A nanobody against a BSD domain-containing protein from Prymnesiophyceae

The surface this nanobody covers combines a loop near the target's N-terminus with neighbouring helices, and it presents both aromatic and charged side chains. All structures and outcomes here are computed, so they forecast binding and do not measure it.

The target sequence: MGSEHSVFLPPWEAETEAEKARADDFRAAVKSLSNSTANFLVPHVLSSDPAFTWDWVEHRPFAEAAYQSDERLTKLIPRLVPSRISEEDFWRNYFSHVFAVKRRFEAEAAAPEPSDVAPSCSSAASGAGV

The starting nanobody: QVQLVESGGGLVQAGDSLRLSCAASGLTVSTSVMGWFRQAPGREREFVASITYSGRTTYGTDSVKGRFAISRDNAKNTMYLQMNSLKPEDTAVYYCAARRASPVGTRYGYWGQGTQVTVSS

Computed backbone of the complex, before any changes:
Amino acid sequence: MGSEHSVFLPPWEAETEAEKARADDFRAAVKSLSNSTANFLVPHVLSSDPAFTWDWVEHRPFAEAAYQSDERLTKLIPRLVPSRISEEDFWRNYFSHVFAVKRRFEAEAAAPEPSDVAPSCSSAASGAGV
Amino acid sequence: QVQLVESGGGLVQAGDSLRLSCAASGLTVSTSVMGWFRQAPGREREFVASITYSGRTTYGTDSVKGRFAISRDNAKNTMYLQMNSLKPEDTAVYYCAARRASPVGTRYGYWGQGTQVTVSS
């Protein structure tokens, strides 16, 4: 009884400062993952990165939050699970792609490479004396 | 605003048992990943045990797994570490740690002050 207020938000809800600074872009990037079945049948290449950690028991509440909040997931799961892929692997693959989006947002928020990036104001480079 | 307060440490003899408690405020144990770490003098902090919000437990070594048991009481917002068959090498400061649930694994961000466990031979 009482209203449920889940602390397990869908993965498209911004968590880090980098994600919050671009929350609409982040939400769109994560939600677009459900537009392709490949994102559920094929793990992202970064799933082999040691920083990607997977524990189905730990991730299940987030998977449930995503499932309840995204119509495409609601329609997609019965078509693929269990006939094409196990429920755990479906979600592992999905979260490996979520990991890649989150990694990209962190990388884009990091200080720009002064030597590799498009030309920028030279005064910005000289101001690095902290 | 998150506080983790350990208790239950002390001086015991080899073979004795102790139960550590970690009382949490400002976060909810039942929706967090809770862990125990320990650090002996001159050594790196090491992982002892964790319990996730679904109740799944993980232990750092086989020696610990056979002797220690992590648990929680969600109604009291408290985590426990039952330590049995204590050995002098278990001597350390034991820290309660927590991290919020996240769709991608994160580091433990909240730490208690530690409680000393000393096991004499």

Residues are numbered sequentially along each chain, without an antibody numbering scheme. Every mutation is in the binder, and each variant is compared with the baseline, the best design up to that point.

1. What does T31R do in CDR1, where threonine rests against the target's V7? The variant is predicted to bind more weakly. It has no reliable docked position, so we cannot say what the arginine touches; perhaps the long side chain is hard to accommodate in this arrangement.

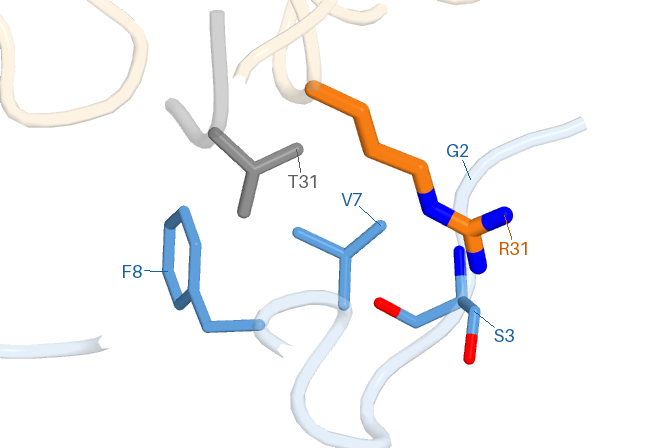
T31R near the target's V7 and F8, with the old side chain gray, the new one orange and target residues blue. The close-ups each come from a single predicted structure, whose polar contacts are dashed; the text counts only contacts that most of the models share.

2. Binder T52, in CDR2, has no lasting contact with the target, so what follows from T52H? Weaker binding is predicted. The complex becomes uncertain, which suggests that even a position without contacts can be sensitive to its side chain.

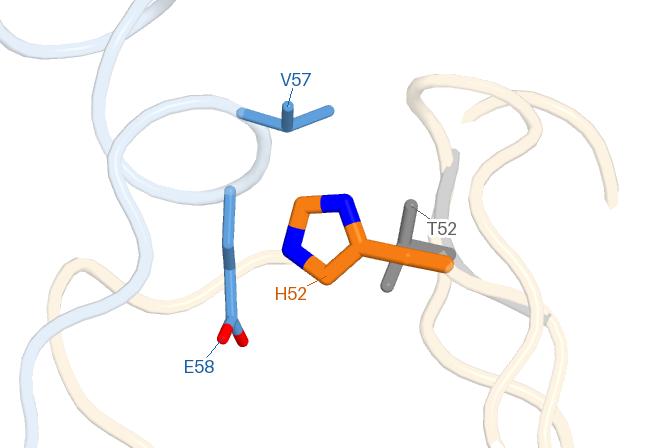
T52H laid onto the earlier design's pose, near the target's V57 and E58.

3. How about R56H, at a CDR2 arginine that forms a salt bridge with the target's D55 and leans on its V57? This variant is predicted to bind more weakly, and no dependable pose emerges. Histidine is shorter and mostly uncharged, so it probably cannot maintain the bridge.

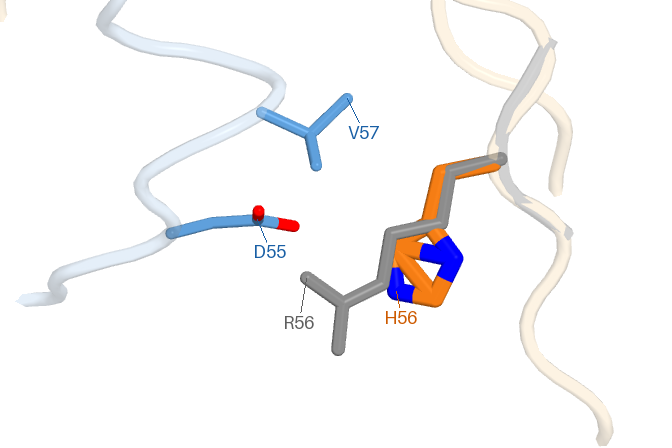
R56H laid onto the earlier design's pose, beside the target's D55 and V57.

4. What if T52R, at the contact-free threonine, comes with V104S, at a CDR3 valine touching the target's F99 and K102? The pair is predicted to bind more tightly and becomes the baseline. The binder shifts, R52 makes a salt bridge with the target's E58, and S104 keeps only the contact with K102. Binder R99 gives up its own bridge to E58, binder S54 gains a hydrogen bond to it, and binder F47 and S50 reach the target's V130. The new charge pairing may help, but neither mutation can be credited alone.

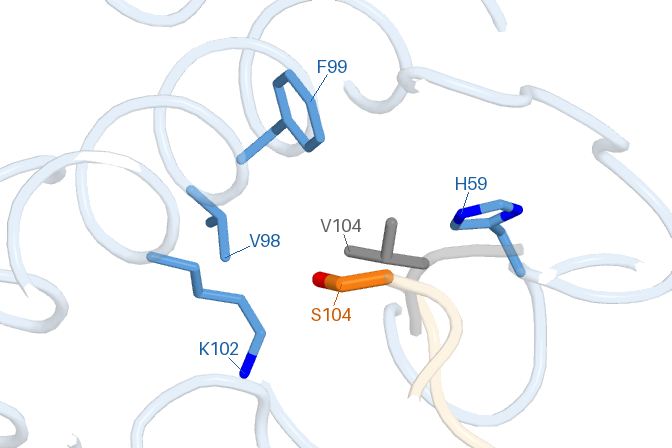
V104S with the target's H59, V98, F99 and K102.

5. What comes of A101S with T106S in CDR3, where the alanine lies against the target's F8 and F62 and the threonine grazes its E15 and A128? The prediction is for much weaker binding, with no credible pose. A hydroxyl may be unwelcome between two aromatic rings, although the effects of the two mutations cannot be separated.

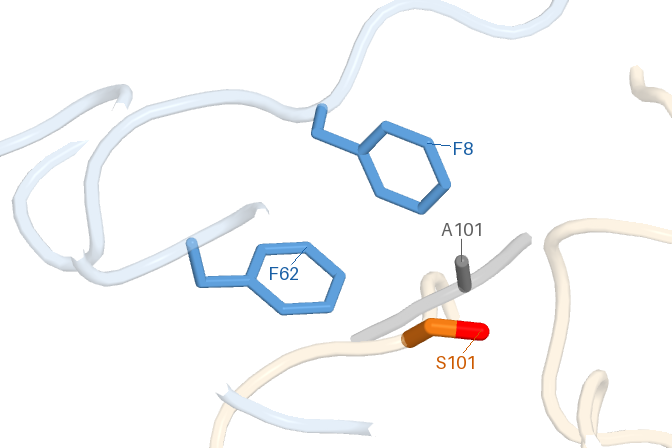
A101S beside the target's F8 and F62.

6. Binder P103 contacts the target's F62 and F95, and its backbone hydrogen-bonds to the target's H59; how does P103L fare? It is predicted to bind far more tightly and is carried forward. In a shifted pose, leucine touches the target's P11, F62, F95 and K102, and its backbone bonds to E15. Binder S104 also engages E15 through backbone and side chain, while binder S102 loses its bond there and the V130 contacts disappear. Leucine probably fits the hydrophobic patch better, and unlike proline it has a backbone NH to donate.

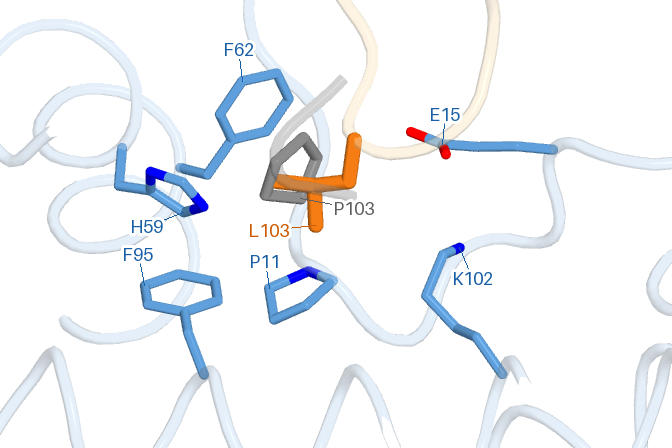
P103L among the target's P11, E15, H59, F62, F95 and K102.

7. What happens with Y53G in CDR2, where tyrosine lies against the target's F8 and E58 and hydrogen-bonds to the E58 backbone? Binding is predicted to weaken. The pose moves, and glycine makes just a backbone hydrogen bond to E58. Binder S54 trades its bond to E58 for bonds to the target's D55, and binder T31 leaves the target's F8. The new polar contacts apparently do not compensate for the missing ring.

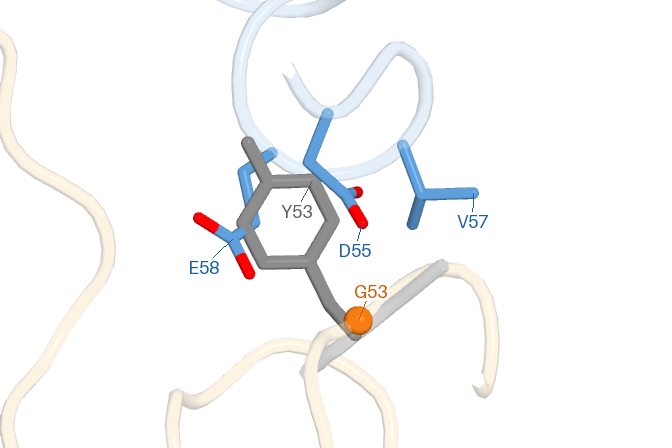
Y53G, with the old binder laid onto the new pose, near the target's D55, V57 and E58.

8. And Y53S, which puts a small hydroxyl side chain in place of that tyrosine against the target's F8 and E58? The variant is predicted to bind much more weakly and finds no trustworthy pose. Losing the ring is again a likely cause, though the contacts do not explain why serine does worse than glycine.

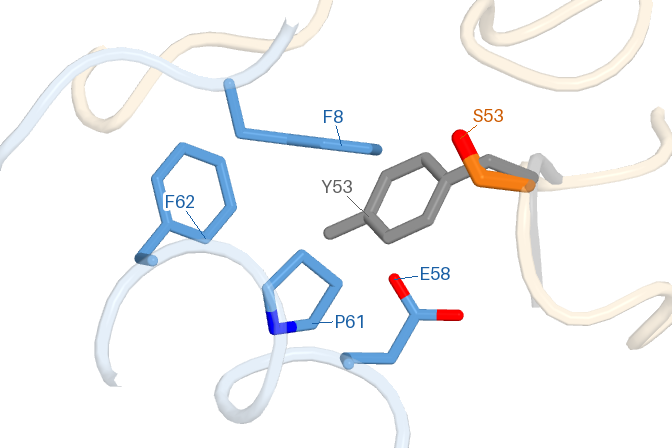
Y53S laid onto the earlier design's pose, near the target's F8, E58, P61 and F62.

9. Suppose Y53N replaces that same tyrosine while L103Y replaces the leucine touching the target's P11, F62, F95 and K102: what then? Far weaker binding is predicted, and the binder's placement is uncertain. One site loses a ring and the other gains a bulky one with a polar tip; either change, or both, could be responsible.

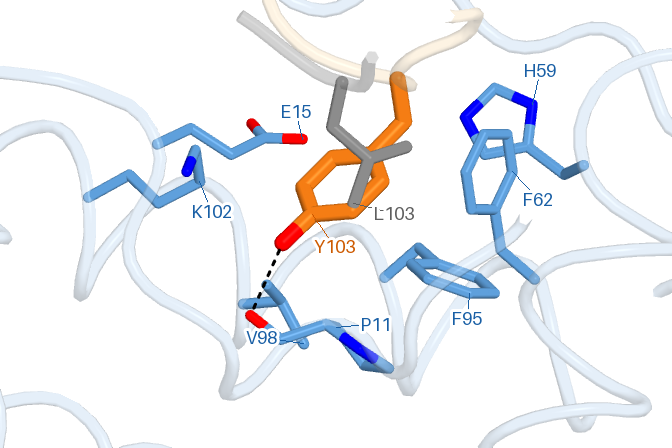
L103Y among the target's P11, E15, H59, F62, F95, V98 and K102.

10. What about L103F alone, at the leucine beside the target's P11, F62, F95 and K102? This one is predicted to bind far more weakly. The binder shifts, and phenylalanine keeps the backbone bond to the target's E15, loses P11 and adds H59 and V98. Binder S104 now leans on K102 instead of E15. These contacts do not account for so large a drop, but a rigid ring may suit the site less well than a branched chain.

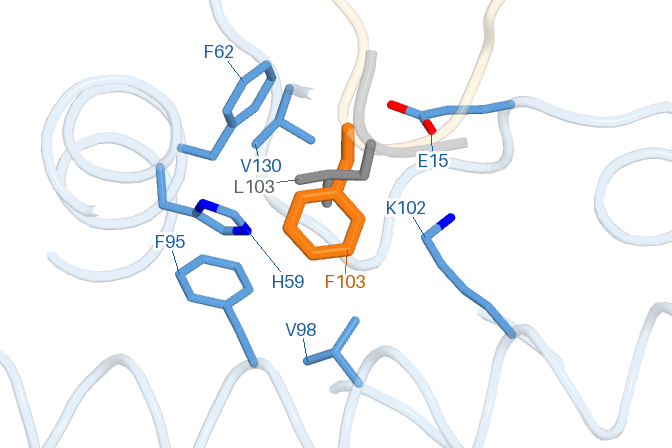
L103F with the target's E15, H59, F62, F95, V98, K102 and V130.

11. How does T31R fare on the present baseline, where the threonine touches the target's F8? This time it is predicted to bind more tightly, and it is kept. Arginine stays against F8 and hydrogen-bonds to the backbone of the target's S6. As the pose adjusts, binder V2 meets the target's H5, and the backbones of binder G26 and T28 bond to the target's S3 and S6, respectively. The intervening mutations seem to have placed CDR1 where arginine can help hold the N-terminal loop, so a mutation's effect depends on its background.

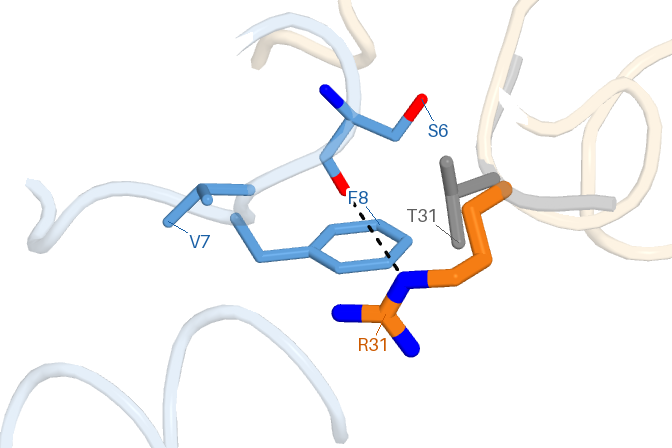
T31R beside the target's S6, V7 and F8.

12. Binder Y53 now rests on the target's F8 and E58 and bonds to both the backbone and side chain of E58; what does Y53W bring? Tighter binding is predicted, giving a new baseline. Tryptophan gives up the bond to the E58 side chain but keeps the other contacts and reaches the target's F62. Binder L103 meanwhile exchanges the target's P11 for H59. A broader ring spanning both phenylalanines plausibly helps, consistent with the poorer predictions for small residues here.

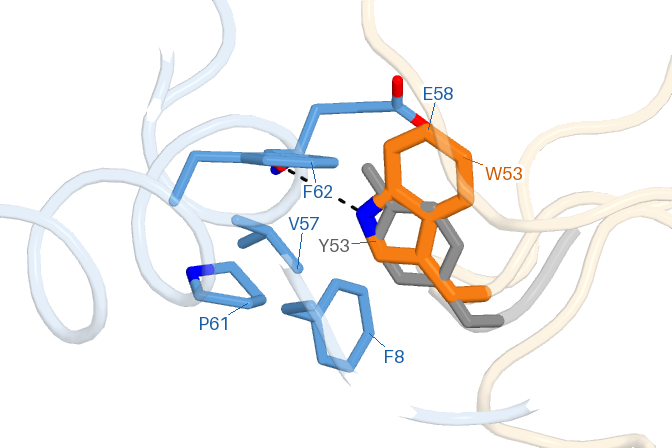
Y53W with the target's F8, V57, E58, P61 and F62.

13. What is the effect of G26L in CDR1, where the glycine backbone hydrogen-bonds to the target's S3? Predicted binding is about the same, and the baseline stays. Leucine only brushes the target's S3 and H5, and the bond is gone, suggesting that it contributes little.

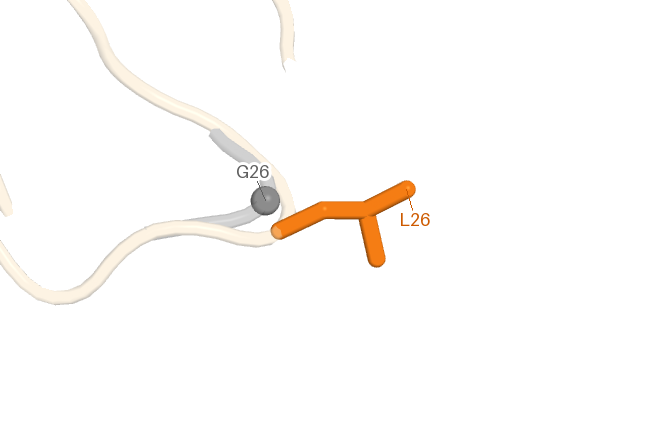
G26L, with no target residue close enough to be drawn.

14. And S104T, at a serine that hydrogen-bonds to the target's E15 and K102? The prediction hardly moves, so serine remains. Threonine preserves those bonds and adds some nonpolar contact with K102. The shared hydroxyl and backbone probably do the useful work.

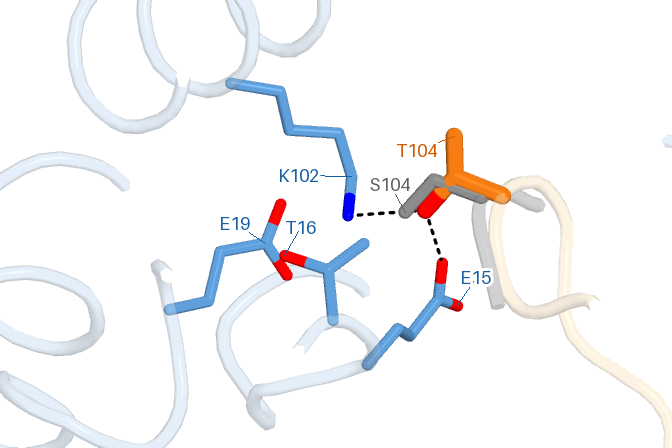
S104T near the target's E15, T16, E19 and K102.

15. Where does T28H lead, given that this CDR1 threonine bonds through its backbone to the target's S6? The variant is predicted to bind about as tightly as the baseline and is not adopted. Histidine retains the bond and touches the target's M1 and S6. Extra contact with a possibly flexible chain end seems to be worth little.

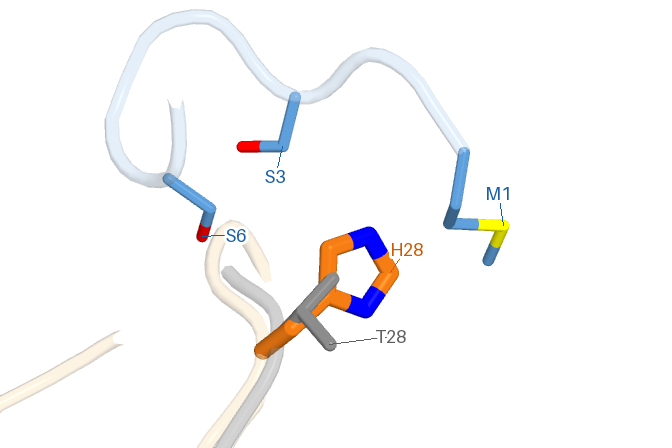
T28H beside the target's M1, S3 and S6.

16. What follows from R107F in CDR3, where arginine only skims the target's E17? Predicted binding is essentially unchanged, and the baseline stands. Phenylalanine makes no lasting target contact, so this position probably lies outside the working interface.

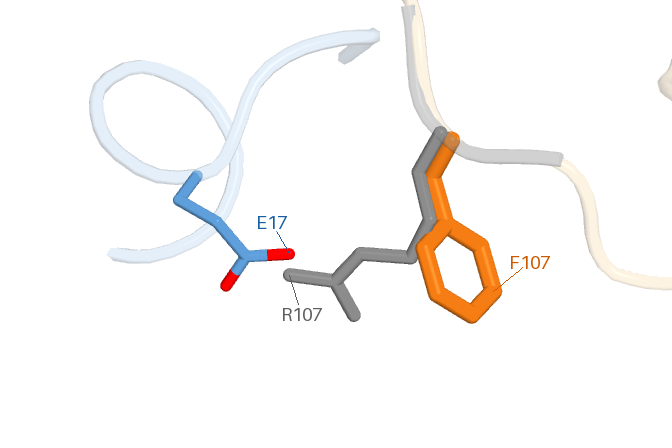
R107F near the target's E17.

The best design overall is the variant from trial 12, carrying T31R, T52R, Y53W, P103L and V104S. It is predicted to bind far more tightly than the starting nanobody, and its interface is modelled with confidence.

Its sequence: QVQLVESGGGLVQAGDSLRLSCAASGLTVSRSVMGWFRQAPGREREFVASIRWSGRTTYGTDSVKGRFAISRDNAKNTMYLQMNSLKPEDTAVYYCAARRASLSGTRYGYWGQGTQVTVSS

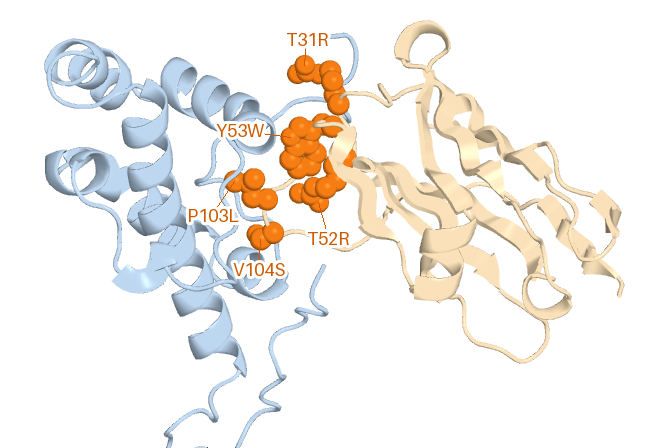
The whole final complex, with the target pale blue, the binder pale orange and the side chains that differ from the start as orange spheres.

What, then, does this target want from a binder? The predictions favor hydrophobic cover for the target's F8, F62 and F95, supplied by a large aromatic residue at binder position 53 and leucine at 103, with alanine retained at 101. Around that core they favor partners for the target's acids: binder R56 for D55, binder R52 and S54 for E58, and serine or threonine at binder position 104 for E15, although the mutations to R52 and S104 were only introduced together. The target's N-terminal loop takes hydrogen bonds to its backbone from binder R100 and R31, the latter favored only once the mutations in CDR2 and CDR3 are present.

The predictions argue against small residues at binder position 53, aromatic rings at 103, histidine at 52 or 56, and the combination of A101S with T106S. The substitutions tried at binder positions 26, 28 and 107 make little computed difference.